# Mutating a minibinder against a bacterial NUMOD4 domain-containing protein

The target is a bacterial NUMOD4 domain-containing protein.

Target sequence: MTFVLTQTKAHAKQLLSRFDEVFTLIEGFSDYYVSNKGNVFSVKRRTILTPAKSANGRMKVILRSDEAGVKQLWVHRLVAKAFVANPKDFPNVGHANSNPADNNMTNLVWGVRPSPRKPQG

Starting binder: GPSPEERRAARRYVRAYAEAEERNRGSDDPSELDAVAAQVSERSFLVLQVLRREAQDPRIRRVITDLLITVALVLGFGQ

A model of the two together, with the target as the first chain:
Amino acid sequence: MTFVLTQTKAHAKQLLSRFDEVFTLIEGFSDYYVSNKGNVFSVKRRTILTPAKSANGRMKVILRSDEAGVKQLWVHRLVAKAFVANPKDFPNVGHANSNPADNNMTNLVWGVRPSPRKPQG
Amino acid sequence: GPSPEERRAARRYVRAYAEAEERNRGSDDPSELDAVAAQVSERSFLVLQVLRREAQDPRIRRVITDLLITVALVLGFGQ
């Protein structure tokens, strides 16, 4: 097996554009990325986190904040904040197909329906 | 699509990365994981994406995902 040398930053950008999932840093949580498919990646651990399922089926993660210790965050809110336009500035995120574990951005809708739990994500 | 030889080469990276993940469970030191990722060729990066889409075992799919993202991190921060 032959190992390959590191590639240029321009070349890396081209390779990343062909990755079939989009990841972006979570604002306020620089050690973590969130994807448009509902995956949360830990930079320090080099792994996708396993979210916890709450009693109502919604998925949550526990992340270390840049400023304020450890926070519990809803995955659906992390995805929607990163990838789903909210021009009306609605406060809540819902699941269009009523499956609260399906956090693909295409299943998430901003709206006014209140959440019975109030996590920070 | 990828040749059988290209698939075998990519699967060797997946196995190496999975073994490194296991050895580094509970550690914040990513050096061994980054070393495996740094050796992934441009062609193998593309083949890994094919293998990810084909994988039926969620644990294997996660390992391939972790490897792909780590390759991207090493390439993006490998100055």
């Amino acid at each position: 097996m032959t190992f390959v040398l590191t590639q240029t930053k321009a070349h890396a950008k081209q390779l990343l554009s062909r990755f079939d999932e989009v990841f972006t840093l979570i604002e306020g949580f620089s050690d973590y990325y969130v994807s448009n498919k509902g995956n949360v990646f830990s930079v320090k651990r080099r792994t996708i986190l396993t979210p916890a399922k709450s009693a109502n089926g919604r998925m949550k993660v526990i992340l270390r904040s840049d400023e304020a210790g450890v926070k519990q965050l809803w995955v659906h809110r992390l995805v929607a904040k990163a990838f789903v336009a909210n021009p009306k500035d609605f406060p809540n995120v819902g699941h269009a197909n009523s499956n609260p574990a399906d956090n693909n951005m295409t299943n998430l809708v901003w709206g006014v329906r209140p959440s019975p739990r109030k996590p920070q994500g | 699509g990828p040749s059988p030889e290209e698939r075998r080469a990519a699967r060797r990276y997946v196995r190496a990365y999975a073994e490194a993940e296991e050895r580094n469970r509970g550690s914040d030191d990513p050096s061994e994981l980054d070393a495996v990722a740094a050796q992934v060729s441009e062609r193998s990066f593309l083949v890994l994406q094919v293998l990810r889409r084909e994988a039926q075992d969620p644990r294997i799919r996660r390992v391939i995902t972790d490897l792909l993202i780590t390759v991207a991190l090493v390439l993006g921060f490998g100055q």

All structures and effects here come from comparing computed models, not from measurement.

1. The first candidate combines E42M, R52E and I69Y. Binder E42 touches target H11 and L15, R52 forms salt bridges with target D20 and E21, and I69 rests against target F19, F23 and F41. The combination is predicted to be severely damaging. The binder shifts, M42 loses H11, and E52 pairs with target R18 instead. Y69 keeps the phenylalanines, reaches target I48 and hydrogen-bonds to target E21. Charge reversal beside an acidic pair and extra bulk at 69 are both plausible causes.

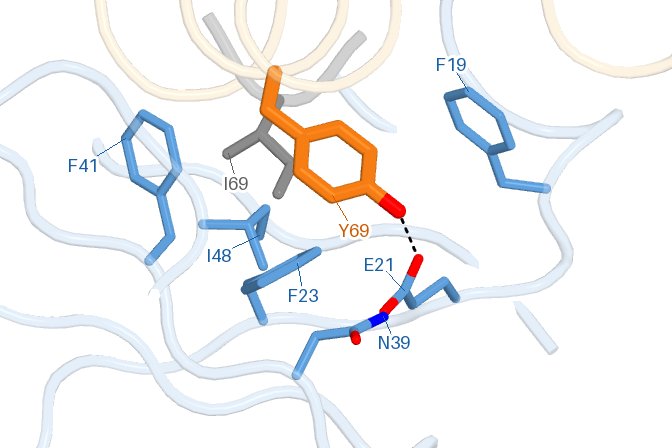
I69Y among target F19, E21, F23 and F41, with the old side chain gray, the new one orange and target residues blue. The close-ups each come from a single predicted structure, whose polar contacts are dashed; the text follows the consensus of the predictions, so the two can differ.

2. L73A shortens a helix 4 leucine that lies against target F41 and R46. This is predicted to be damaging. The binder moves, A73 meets target Y33, and helix 3 loses contacts with target L15 and R18. The leucine probably holds the helices in position, and alanine is too short for that job.

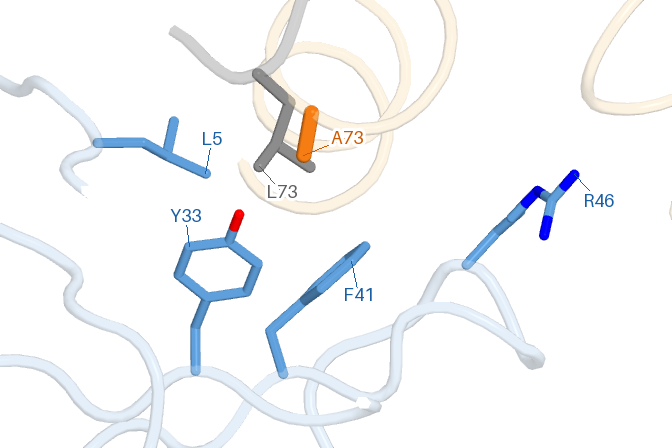
L73A with target Y33, F41 and R46.

3. Next come Q39L, S41L and E42Y. Of these binder residues, only E42 steadily touches the target, at H11 and L15. The prediction is heavily damaging, with no reliable placement of the binder. Replacing polar residues around the turn into helix 3 might disturb it, but no contacts are available to test that.

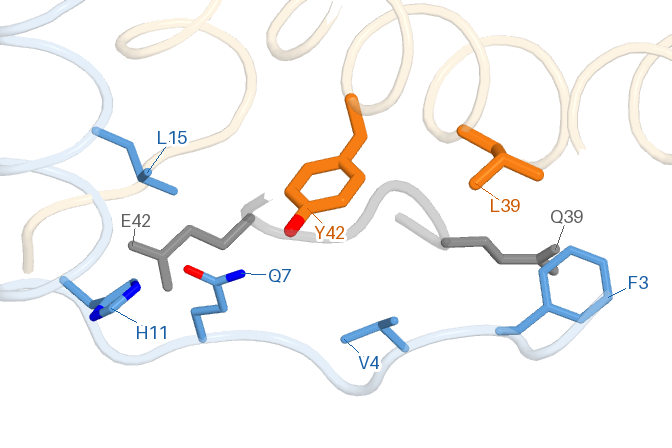
E42Y and Q39L overlaid on the earlier pose, near target Q7, H11 and L15.

4. P30W, S41I and F45M alter the binder's proline against target R46, a serine without steady contact, and the phenylalanine against target L15. Together they are predicted to be very damaging. The docking becomes uncertain, perhaps because tryptophan crowds R46 or flexible methionine supports L15 less well than a ring.

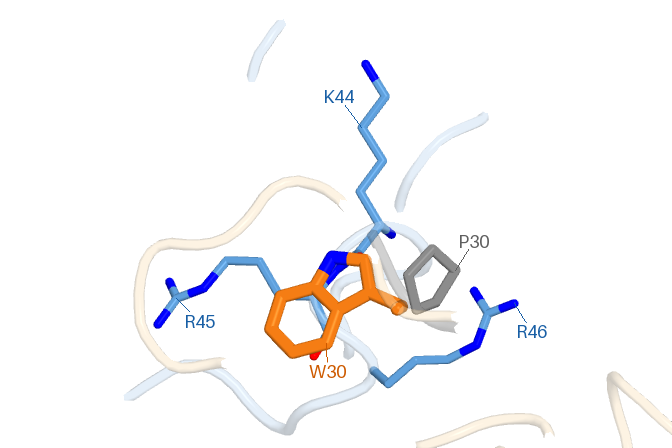
P30W overlaid on the earlier pose, beside target K44, R45 and R46.

5. This candidate carries Q49R, R52Q and R62Y. Binder Q49 hydrogen-bonds to the backbone of target R18 and D20, R52 pairs with target D20 and E21, and R62 hydrogen-bonds to target T47. A strongly damaging effect is predicted, and no dependable pose emerges. Losing the charge at 52 is one suspect among the three changes.

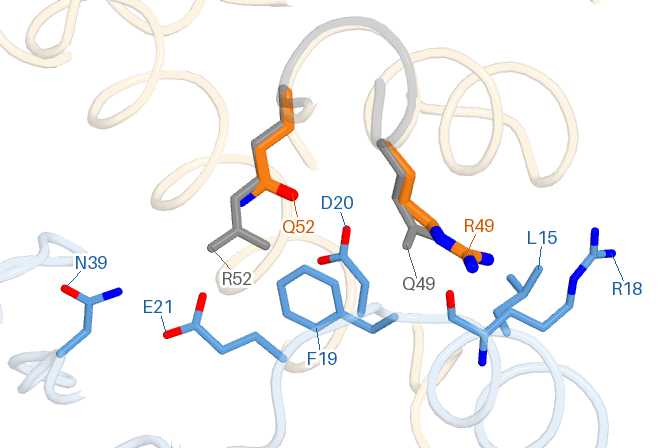
R52Q and Q49R overlaid on the earlier pose, with target R18, F19, D20 and E21.

6. Q49V removes that backbone-bonding glutamine, while F77S replaces a binder phenylalanine that only grazes target Y33. The pair is predicted to be advantageous and becomes the running best. V49 just brushes target R18, and S77 has no steady partner, so the contacts do not explain the gain. The glutamine's hydrogen bonds appear dispensable, though either mutation could be responsible.

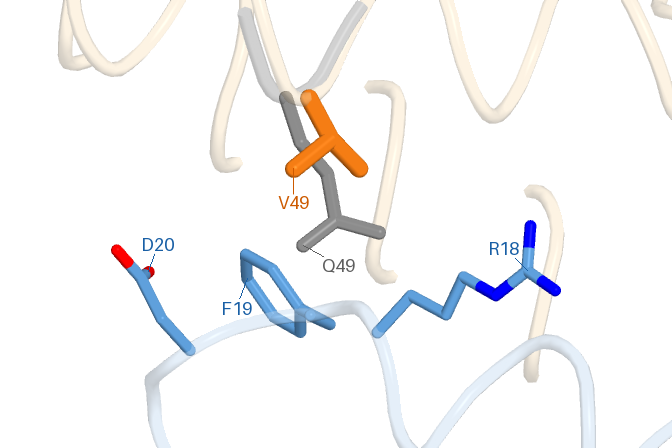
Q49V beside target R18, F19 and D20.

7. On this new background come D34E, L46S and R52Y. Binder D34 forms a salt bridge with target R46, binder L46 leans on target R18, and R52 still pairs with the target's acidic residues. The set is predicted to be severely damaging. The complex has no trustworthy arrangement, possibly because both salt-bridging positions and a nonpolar contact change at once.

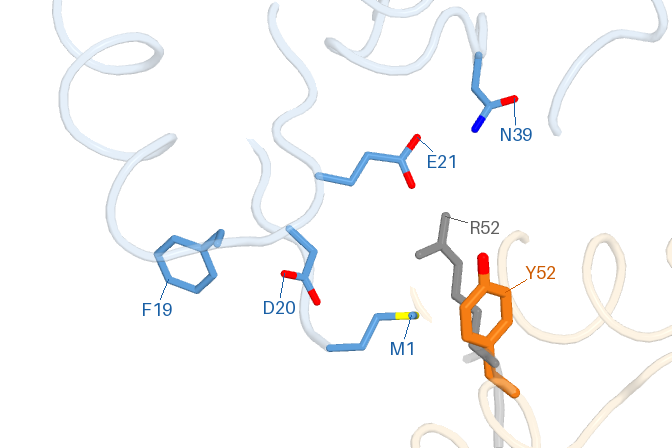
R52Y with target F19, D20, E21 and N39.

8. P30Y and D34W put aromatic rings at two helix 2 positions that contact target R46. They too are predicted to be very damaging, leaving the binder's position unresolved. Rings can stack on arginine, but these probably crowd it, and they remove its acidic partner.

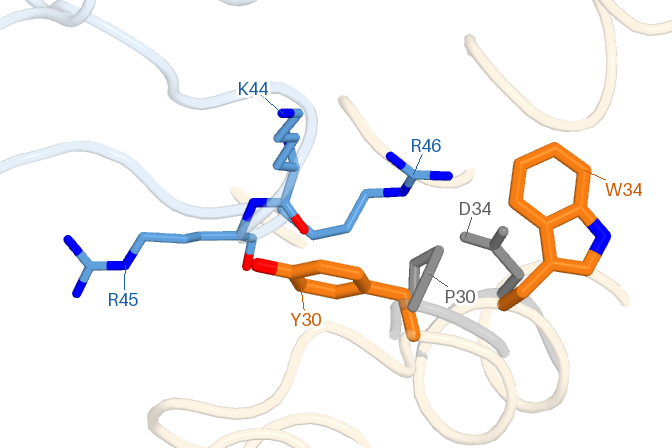
P30Y and D34W overlaid on the earlier pose, near target K44, R45 and R46.

9. I69R changes only the binder isoleucine that sits against target F19, F23 and F41. The predicted effect is severely damaging. The pose shifts, and R69 merely skims F19 and F23. This nonpolar patch likely offers too little compensation for burying a charge.

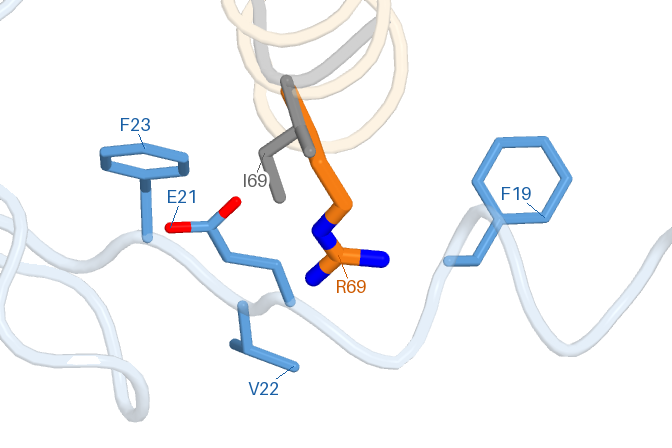
I69R with target F19, E21 and F23, the old binder overlaid on the new pose.

10. L68I, A72L and Q79R follow. Binder L68 touches target F19, A72 touches target L16, and Q79 has no steady contact. The candidate is predicted to be damaging. As the binder moves, I68 and L72 both meet target F3, and helix 3 loses contacts with target L15, R18 and F19. R79 finds no partner. Leucine may be too large for the space at 72, although branching at 68 could contribute.

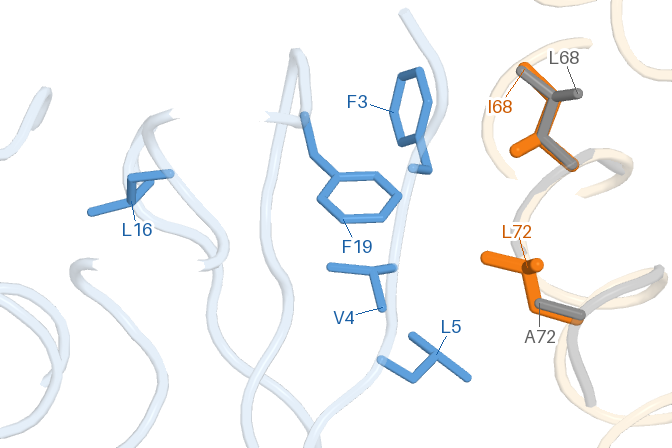
A72L and L68I with target F3, L5, L16 and F19.

11. D34P, L46T and T65P replace binder residues touching target R46, R18 and I48, respectively. This trio is predicted to be heavily damaging, and the binder cannot be placed with confidence. Proline lacks the backbone hydrogen that a helix needs, so helices 2 and 4 may be distorted, and the salt bridge to R46 is no longer possible.

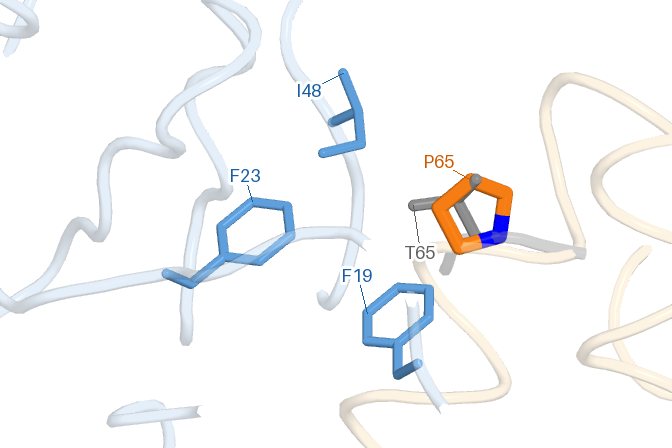
T65P overlaid on the earlier pose, with target F19, F23 and I48.

12. I69L swaps the binder isoleucine at the three target phenylalanines for its isomer. The mutation is predicted to be advantageous and joins the running best. L69 touches the same F19, F23 and F41, so the contacts alone do not account for it. Leucine favors helices more than isoleucine does, and its shape may fit the rings better.

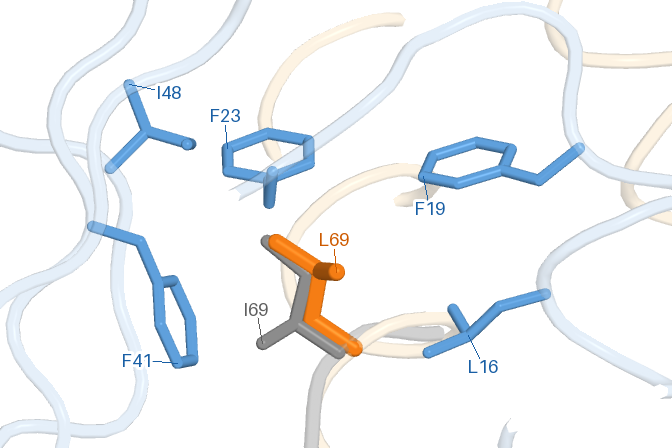
I69L among target L16, F19, F23, F41 and I48.

13. L46R, L69P and L75K remove three binder leucines: one against target R18, one at the phenylalanines, and one lightly touching target Q7, T8, A12 and L15. The result is predicted to be severely damaging, without a credible docking. Proline in mid-helix is a likely problem, and the new arginine might also repel target R18.

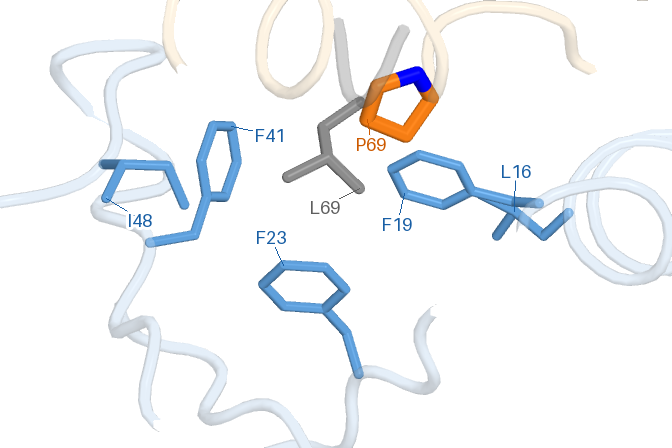
L69P overlaid on the earlier pose, with target F19, F23 and F41.

14. S31K alters a helix 2 serine with no steady target contact. It is predicted to be tolerated, making no real difference, and is not kept. K31 finds no partner either, as expected of a position outside the interface, though binder L75 now touches target H11.

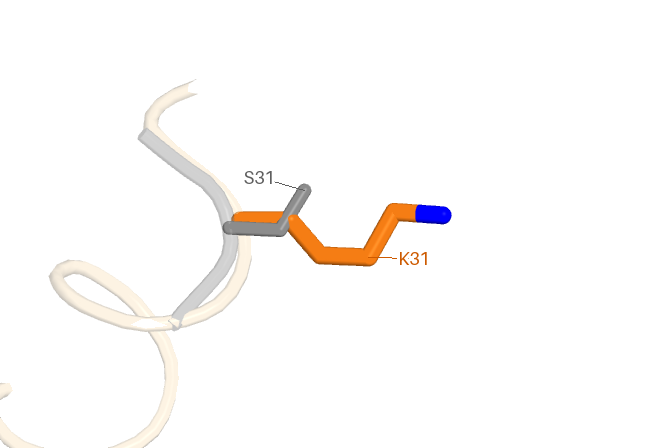
S31K, with no target residue close enough to draw.

15. L33F, R62D and D66A are tried together. Binder L33 lies against target R46, R62 now touches target I48, and D66 hydrogen-bonds to target T47 and the I48 backbone. The prediction is advantageous, and all three enter the running best. F33 and D62 keep the same partners, while A66 touches T47 without hydrogen bonds. New contacts join binder E21 to target T47, binder D28 to target K44, and binder T65 to target F23. A smaller residue at 66 may let the surfaces settle closer, and F33 may cover the arginine better, but neither effect is isolated.

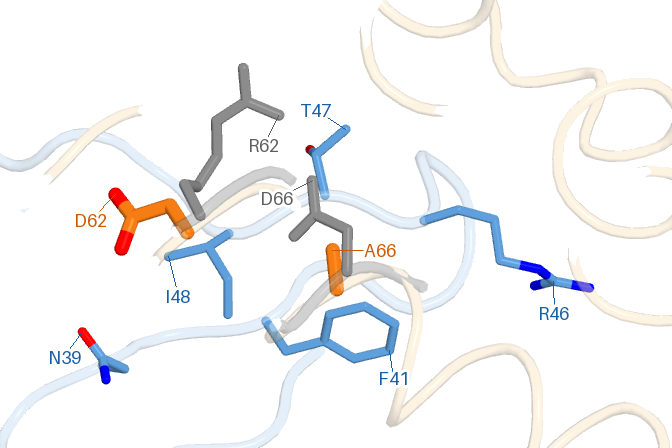
D66A and R62D near target F41, R46, T47 and I48.

16. E21Q, F33M and V74L change binder residues touching target T47, target R46 and nothing steady, respectively. They are predicted to be tolerated, with no clear gain, so the running best stands. Q21 keeps T47 and adds a hydrogen bond to the R46 backbone, M33 still touches R46, and L74 remains unengaged. A ring at 33 thus seems optional, at least in this combination.

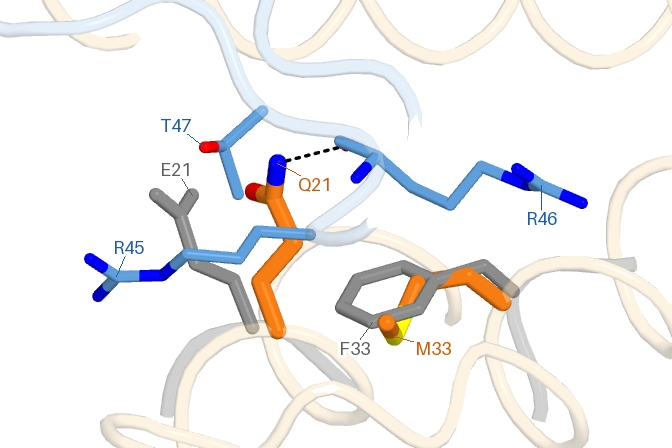
F33M and E21Q with target R45, R46 and T47.

17. E21Q is paired with S31K, changing the binder glutamate against target T47 and the unengaged serine. The pair is predicted to be tolerated, essentially neutral, and is not carried forward. Q21 touches T47 without the backbone hydrogen bond, and K31 stays free. The charge at binder position 21 apparently matters little.

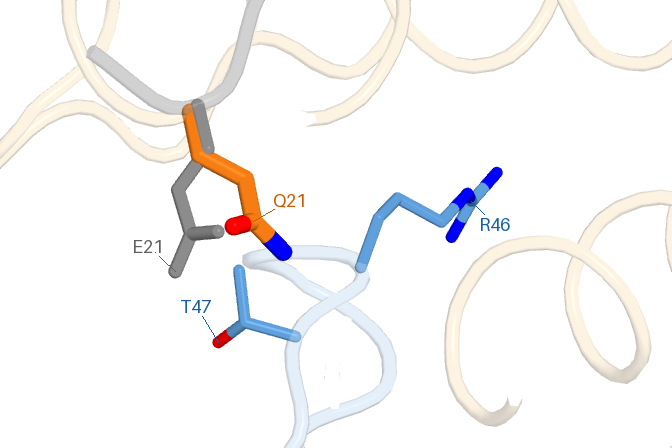
E21Q beside target R46 and T47.

The best design overall is candidate 15, carrying L33F, Q49V, R62D, D66A, I69L and F77S. It is predicted to be far better than the start, with a confidently modelled interface.

Final binder: GPSPEERRAARRYVRAYAEAEERNRGSDDPSEFDAVAAQVSERSFLVLVVLRREAQDPRIRDVITALLLTVALVLGSGQ

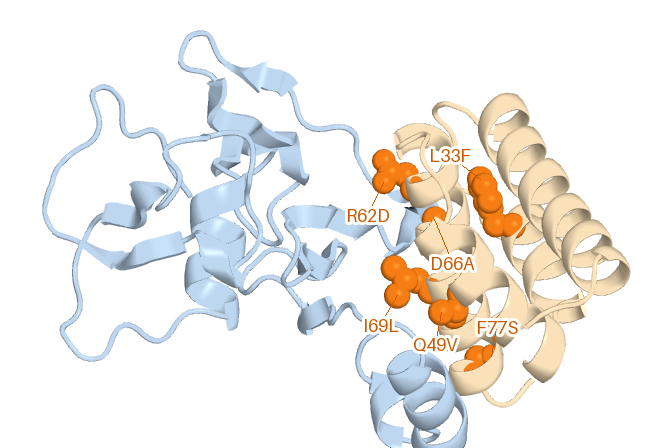
The final complex, target pale blue and binder pale orange, with side chains that differ from the start as orange spheres.

The predictions favor an intact helix 4 presenting nonpolar side chains to target F19, F23 and F41. The clearest evidence is for leucine at binder position 69, preferred over isoleucine and far over arginine, and leucine rather than alanine at 73. Binder L68 and a small A72 continue this surface toward target L16, while F45 and L46 cover target L15 and R18.

Around that core, target R46 is held by binder P30, a sizeable nonpolar residue at 33, the acidic D34 and a backbone hydrogen bond from Y17. Binder R52 supplies a positive charge for target E21. Every candidate altering 30, 34 or 52 fares badly in the models, though always with other mutations present. The starting hydrogen bonds from 49 and 66 appear expendable, and valine and alanine serve there. The predictions argue against charge at 69 and, less directly, against prolines within the helices, extra bulk at 30, 34 or 72, and loss of the salt bridges from 34 and 52.